# Reviewing an antibody Fv against Gp12

The starting design was a 231-residue antibody Fv, modelled with loops from both chains resting against Gp12, a protein from Pseudomonadota. Every structure and every effect on binding described here was computed, and none was measured.

Target sequence: MMKYRYTGPSSGVTLADGTEVLLWPDRVVELPEAHDYVKTLVALKHLHAEPEVVGVSTSRRKNTSDGKTEVSSGS

Starting design, numbered sequentially along each chain: VH: EVQLVQSGAEVKKPGSSVKVSCKASGGTFSTLTISWVRQAPGQGLEWMGAIILILDKVNYAQKFQGRVTITADESTSTAYMELSSLRSEDTAVYYCARREFPRLYFQYWGQGTLVTVSS VL: NFMLTQPHSVSESPGKTVTISCTRSSGNIGFGGVQWYQQRPGSAPTTVIYEFNKRASGVPDRFSGSIDSSSNSASLTISGLKTEDEADYYCQSEDFANRMAVFGGGTKLTVL

Modelled complex:
Amino acid sequence: MMKYRYTGPSSGVTLADGTEVLLWPDRVVELPEAHDYVKTLVALKHLHAEPEVVGVSTSRRKNTSDGKTEVSSGS
Amino acid sequence: EVQLVQSGAEVKKPGSSVKVSCKASGGTFSTLTISWVRQAPGQGLEWMGAIILILDKVNYAQKFQGRVTITADESTSTAYMELSSLRSEDTAVYYCARREFPRLYFQYWGQGTLVTVSS
Amino acid sequence: NFMLTQPHSVSESPGKTVTISCTRSSGNIGFGGVQWYQQRPGSAPTTVIYEFNKRASGVPDRFSGSIDSSSNSASLTISGLKTEDEADYYCQSEDFANRMAVFGGGTKLTVL
């Protein structure tokens, strides 16, 4: 699962486990990277990976302290 | 200008096949989903199937599975629907409709093709 | 795999307001979008409302769309009804699991 910001027209996808994910403009969603629908939307530039929104380092501190500069990808 | 232009009306015998064409102009053909929707006299809209060109996938309504074939020719920007083993109940106006992937609504409809199946 | 149910017909006088319902049998009405098409006799359908409540280009603002999650339904509302609004109206949603469009049975609007 990876976080994406959706910028396309309103849509949706049902994942293999039956989970329904709504795709609204400017919404951040979690989607499996390998799904063919997801790959197609990335290629159409309707999904944008959120590198720091994963929060893999820290949540919303915009300031680094220990660790590195952490930024949120805009939407 | 965006248009969908369908082939002309046809009169068919039971047991035969019909192939209706739908030429798309305007926009980018490879990003379209072309759906086929029919309407029997006095009846509602009935979705038959669609080709999702960007995914290279075709989906059919269960009712038509095995009788309908939907294809496309990118070089001519034309989609086709072929319905085999025709019966009188297949008498209807057949529409193509298009939408830009991944939109949820049909932005444009063809003018319709009347197919009459009679003995 | 769901159905959309519409009333068979509705009628109302010019200048009044009419509401056409569209009820989804299973799953969430908010998933798949809700579109409304108008079809006059002898013509192809045209889009009136898309994505629940957005008007297609050239559609007057007296046409509006809404959803109600508690009844799992959508509504097309036409205010200031005109004789030219007499047509068949179809709701439609997407079944994403099967990549299929699902149409309601249609509603004949008569303007008397």

In CDR-H3, VH Phe101 lay against the target's helical residues Tyr37, Thr40, Leu41 and Leu44, while VH Pro102, Arg103 and Leu104 covered target Pro9 to Ser11. From CDR-H2, VH Ile54 and Leu55 met the same helical surface, and VH Lys57 formed a salt bridge with target Asp36. VL Phe31, Phe96 and Ala97 lay across the target's strands, with VL Glu51 against target Ser10 and VL Phe52 against target Trp24.

## Trial 1: VH proline 102 to asparagine, VL phenylalanine 96 to serine

Benchmarked against the starting design, this variant ranked far lower for predicted binding. VH Pro102 had nestled among target Pro9, Ser11, Leu41 and His46, its backbone hydrogen-bonded to Ser11, and VL Phe96 had covered target Ser11 to Val13. The variant could not be placed reliably, but exchanging two rings for polar groups plausibly cost nonpolar packing.

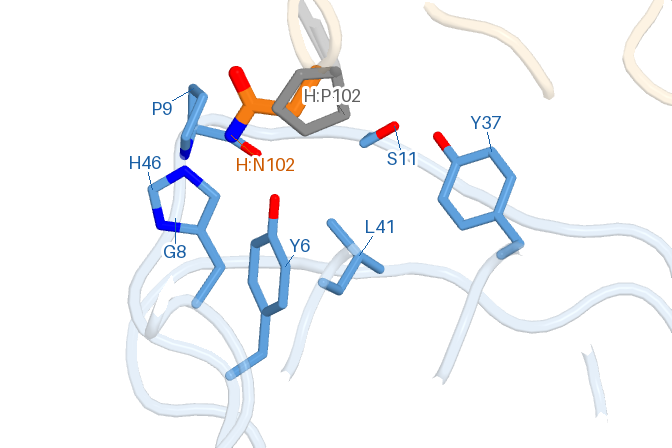
VH proline 102 (gray, old) to asparagine (orange, new), overlaid on the earlier pose near target Pro9, Ser11 and His46 (blue). These views use one predicted model apiece and draw its polar contacts as dashes; the discussion ignores those that don't recur across predictions.

## Trial 2: VH proline 102 to serine, VL glutamate 51 to arginine

In the modelled complex, this pair was a strongly affinity-reducing change. No dependable pose emerged. Serine lacks the ring with which proline restrains a backbone, so CDR-H3 may have loosened, while arginine reversed the charge that had faced target Ser10.

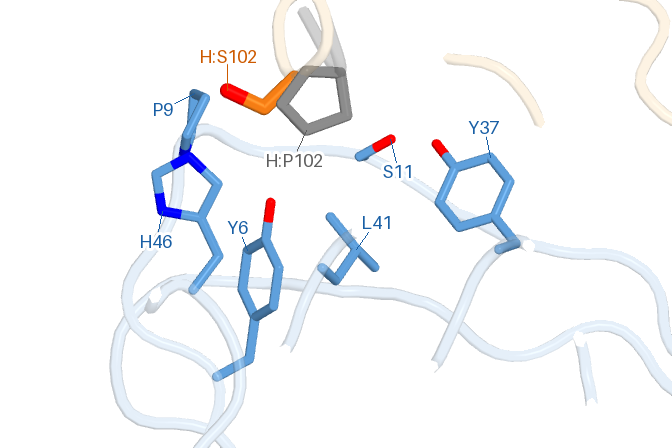
VH proline 102 to serine, overlaid on the earlier pose beside target Pro9, Ser11 and Leu41.

## Trial 3: VL phenylalanine 52 to tyrosine, VL phenylalanine 96 to tyrosine

The binder with both tyrosines was predicted to underperform the running best. VL Phe52 had touched target Trp24, and VL Phe96 the strand around target Gly12. Each mutation added only a hydroxyl, which is costly to bury without a partner, but the pose was too uncertain to confirm that explanation.

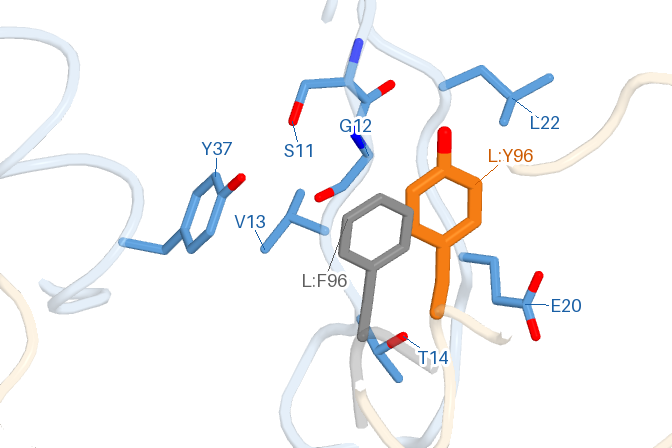
VL phenylalanine 96 to tyrosine, with target Ser11, Gly12 and Val13.

## Trial 4: VH proline 102 to asparagine, VL arginine 99 to valine

With these mutations, computed affinity fell sharply. VL Arg99 had only grazed target Tyr37, whereas VH Pro102 had been closely fitted. The variant had no trustworthy placement, though losing the proline was the common thread with trials 1 and 2.

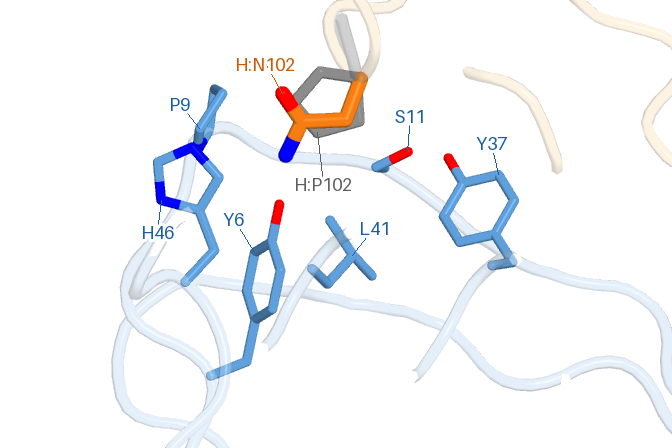
VH proline 102 to asparagine, superimposed on the earlier pose among target Pro9, Tyr37 and Leu41.

## Trial 5: VL glycine 30 to isoleucine, VL phenylalanine 96 to leucine

Against the running best, this variant ranked higher for predicted binding, and both mutations were carried forward. VL Ile30 packed against target Leu22 and Trp24, which glycine had hardly reached. VL Leu96 kept target Gly12 but gave up Ser11 and Val13, and VH Leu104 lost target Ser10. The added hydrophobic contact may have outweighed those losses, or leucine may have fitted the strand more comfortably.

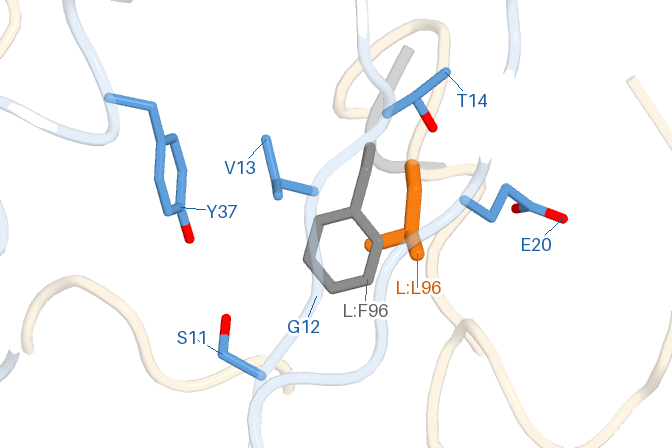
VL phenylalanine 96 to leucine, beside target Ser11 to Thr14.

## Trial 6: VH valine 58 to isoleucine, VL leucine 96 to phenylalanine

This pair was modelled as an affinity-reducing change. The restored VL Phe96 still met target Gly12 and added a backbone hydrogen bond to Thr14, while VH position 58 had no lasting contact in either form. The contacts did not explain the decline.

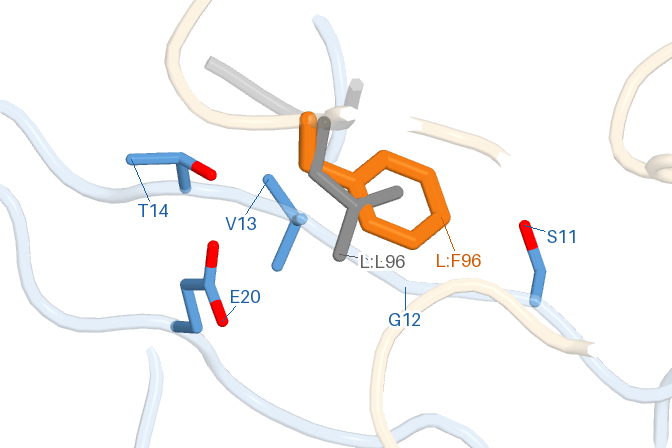
VL leucine 96 to phenylalanine, near target Gly12 and Thr14.

## Trial 7: VH glutamine 107 to glutamate, VL arginine 99 to tyrosine

The binder with these mutations was predicted to outbind the running best, and replaced it. VL Tyr99 lay against target Tyr37, as the arginine had by this stage. An aromatic ring may suit that neighbour better than a flexible, charged chain. VH position 107 made no consistent contact before or after, though an indirect contribution remained possible.

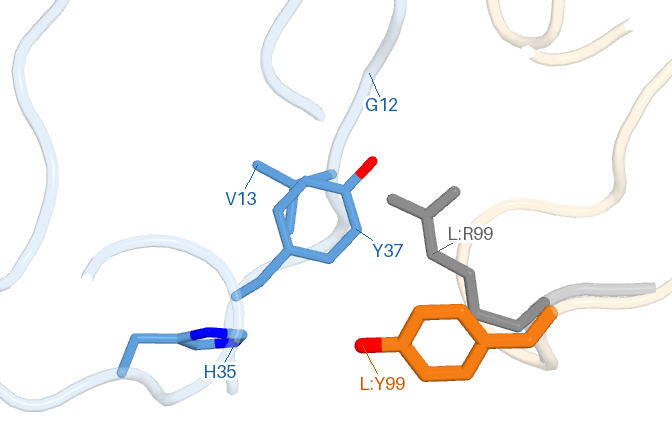
VL arginine 99 to tyrosine, with target His35 and Tyr37.

## Trial 8: VH isoleucine 54 to leucine, VL leucine 96 to tyrosine

With this pair, expected affinity dropped steeply. VH Ile54 had rested on target Thr40 and Leu44, and VL Leu96 on target Gly12; the variant gave no reliable pose. Altered branching may have spoiled the fit to the helix, or tyrosine may have been too bulky and polar for the strand, consistent with trial 3.

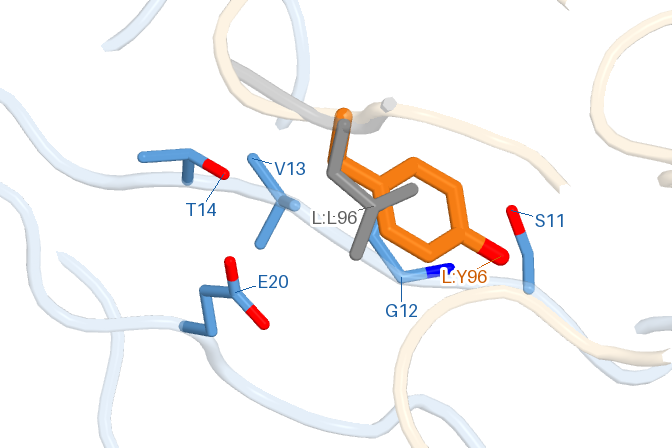
VL leucine 96 to tyrosine, near target Gly12 and Val13.

## Trial 9: VH phenylalanine 101 to leucine, VH arginine 103 to glutamine

Compared with the running best, this variant ranked far lower for computed binding. VH Leu101 retained target Tyr37 but lost Thr40, Leu41 and Leu44, and VH Gln103 only brushed target Pro9, where arginine had packed. Packing also lapsed between VH Pro102 and target Ser11, and between VL Ile30 and target Trp24. Leucine, although hydrophobic, seemed too small to span the helical patch.

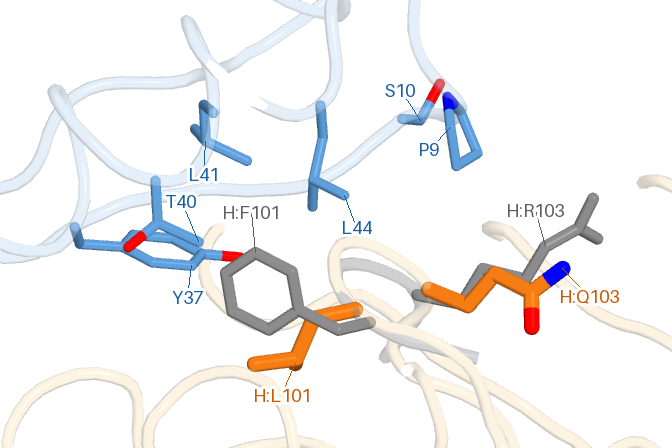
VH phenylalanine 101 to leucine and arginine 103 to glutamine, with target Pro9, Tyr37 and Leu44.

## Trial 10: VH phenylalanine 101 to tryptophan, VH arginine 103 to leucine

Together these were predicted to be a heavily affinity-reducing change. The model could not settle on a placement. Tryptophan may have overfilled the site that phenylalanine occupied on the helix, and leucine removed the long, charged side chain beside target Pro9.

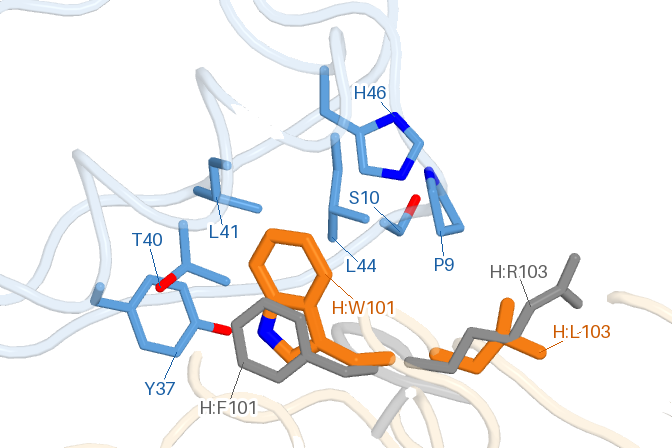
VH phenylalanine 101 to tryptophan and arginine 103 to leucine, overlaid on the earlier pose by target Pro9, Tyr37 and Leu41.

## Trial 11: VL isoleucine 30 to tyrosine, VL phenylalanine 31 to isoleucine

The binder carrying this pair was expected to underperform the running best. VL Tyr30 did not maintain isoleucine's contacts with target Leu22 and Trp24, whereas VL Ile31 preserved those with target Glu20 and Leu22. That pointed toward a poor fit at VL position 30, without isolating it.

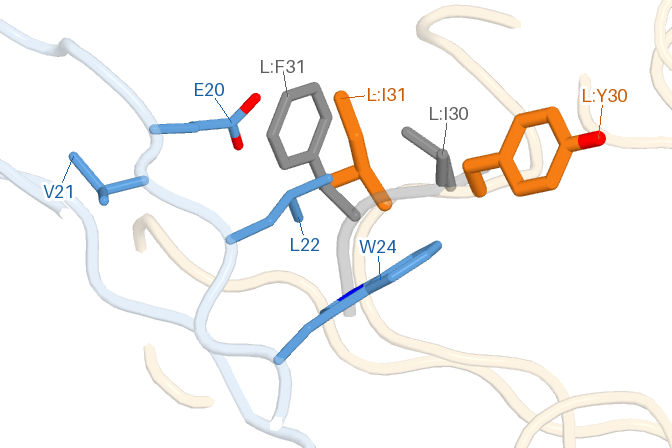
VL isoleucine 30 to tyrosine and phenylalanine 31 to isoleucine, with target Glu20, Leu22 and Trp24.

## Trial 12: VH arginine 99 to lysine, VL asparagine 53 to serine

With these mutations, predicted affinity rose, and the variant became the running best. Neither position engaged the target steadily before or after, and VL Ile30 lost its packing against target Trp24. The contacts therefore left the gain unexplained; an effect on loop shape was one possibility.

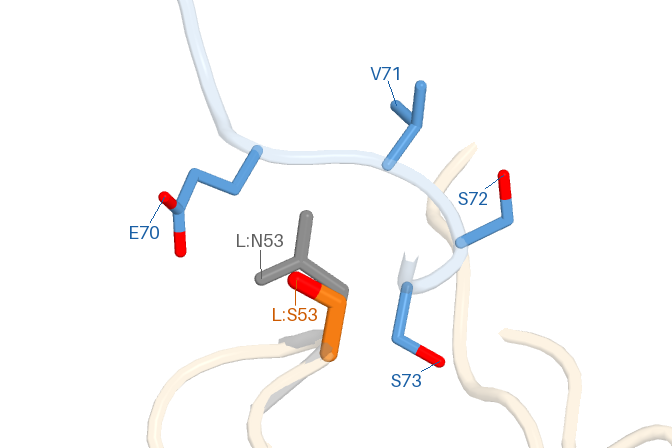
VL asparagine 53 to serine, with the old binder overlaid on the new pose and target Glu70 to Ser73 drawn.

## Trial 13: VH proline 102 to arginine, VL phenylalanine 31 to threonine

Benchmarked against the running best, this variant ranked far lower for modelled binding. Its placement was unresolved. Arginine was probably hard to accommodate in proline's niche between target Pro9, Leu41 and His46, and threonine offered less surface to target Glu20 and Leu22.

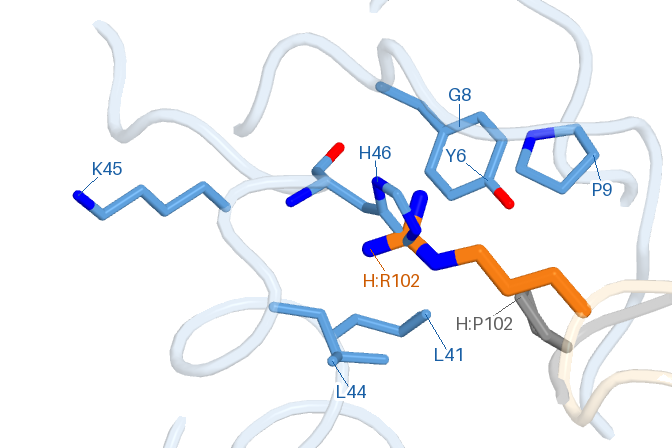
VH proline 102 to arginine, laid onto the earlier pose among target Pro9, Leu41 and His46.

## Trial 14: VH leucine 104 to lysine, VL phenylalanine 52 to isoleucine

For the computed complex, this was an affinity-reducing change. VH Lys104 touched target Ser11 as leucine had, and VL position 52, by now without a stable contact, gained none. The contacts offered no clear cause, although partly burying lysine's charge could have carried a cost.

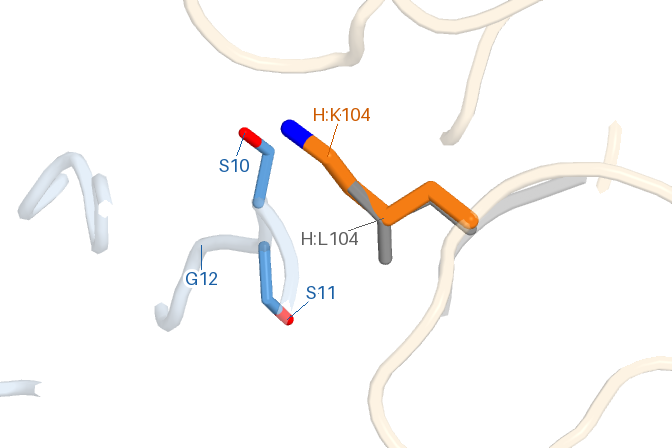
VH leucine 104 to lysine, beside target Ser10, Ser11 and Gly12.

## Trial 15: VL phenylalanine 31 to tyrosine, VL alanine 97 to serine

The binder with these mutations roughly matched the running best in predicted binding and was not adopted. VL Tyr31 kept the ring's contacts with target Glu20 and Leu22, while VL Ser97 met target Thr14 more lightly than alanine had. Both added hydroxyls appeared to be tolerated.

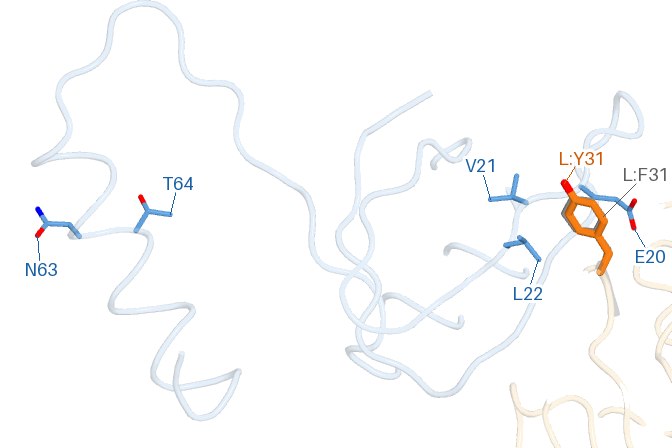
VL phenylalanine 31 to tyrosine, with target Glu20, Val21 and Leu22.

## Trial 16: VH phenylalanine 101 to serine, VL phenylalanine 52 to arginine

With this pair, modelled affinity fell a long way. The Fv took a different pose, in which VH Ser101 hydrogen-bonded to target Glu20, and VL Arg52 both packed against and hydrogen-bonded to target Tyr37. Removing the VH ring probably released the grip on the helix, and the new polar contacts did not compensate.

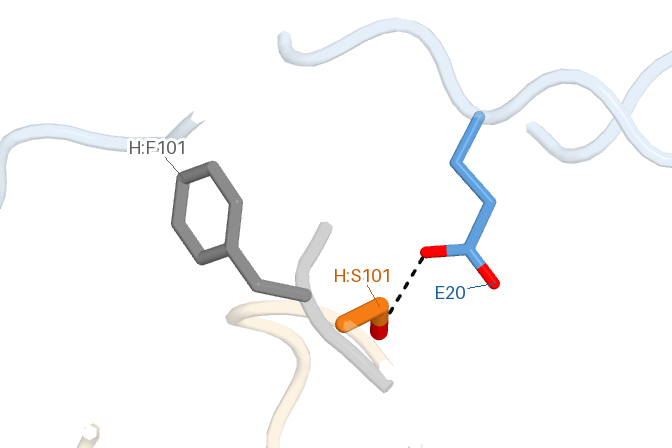
VH phenylalanine 101 to serine, with the old binder overlaid on the new pose near target Glu20.

## Trial 17: VL phenylalanine 31 to tyrosine, VL serine 53 to asparagine

This variant ranked about equally with the running best for predicted binding, and neither mutation was kept. VL Tyr31 again lay on target Glu20 and Leu22, and VL position 53 still lacked a persistent contact. Restoring asparagine without evident cost hinted that VH Lys99 mattered more in trial 12, although the tyrosine could have masked a loss.

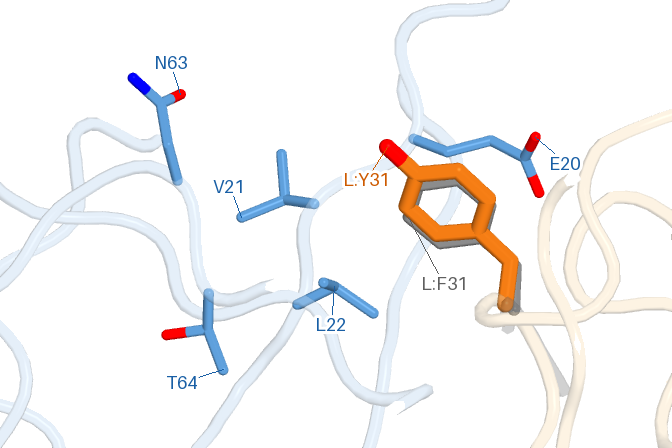
VL phenylalanine 31 to tyrosine, shown with target Glu20, Leu22, Asn63 and Thr64.

## The best design and what the predictions favored

The best design overall came from trial 12: VH: EVQLVQSGAEVKKPGSSVKVSCKASGGTFSTLTISWVRQAPGQGLEWMGAIILILDKVNYAQKFQGRVTITADESTSTAYMELSSLRSEDTAVYYCARKEFPRLYFEYWGQGTLVTVSS VL: NFMLTQPHSVSESPGKTVTISCTRSSGNIIFGGVQWYQQRPGSAPTTVIYEFSKRASGVPDRFSGSIDSSSNSASLTISGLKTEDEADYYCQSEDLANYMAVFGGGTKLTVL

It carried VH Lys99 and Glu107 together with VL Ile30, Ser53, Leu96 and Tyr99. It ranked far above the start for predicted binding, and its interface was modelled with moderate confidence.

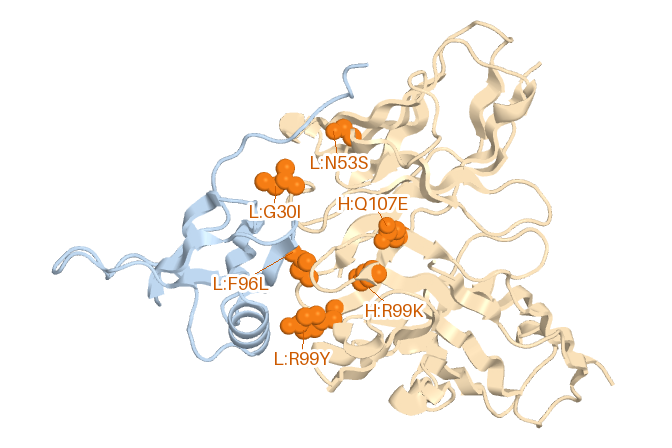
The whole final complex, with the target pale blue, the binder pale orange and side chains that differ from the start as orange spheres.

The predictions favored a closely fitted, largely nonpolar surface. At its centre were VH Phe101, a medium-sized aromatic ring spanning target Tyr37, Thr40, Leu41 and Leu44, and VH Pro102, a compact, rigid residue with a backbone hydrogen bond to target Ser11. Every variant that replaced either fared far worse, though each carried a second mutation. Around them, aliphatic VH Ile54 and Leu55 covered the helix, and VH Arg103 and Leu104 met target Pro9 and Ser11. The initial salt bridge to target Asp36 was absent from the final contacts.

On VL, the favored combination placed aliphatic side chains at position 30, against target Leu22, and position 96, against target Gly12 and Val13, with tyrosine at position 99 against target Tyr37. VL position 31 accepted phenylalanine or tyrosine, and VL position 97 alanine or serine. Within the limits of paired mutations, the predictions argued against resizing VH Phe101, replacing VH Pro102, putting lysine at VH position 104, or putting tyrosine at VL positions 30 or 96.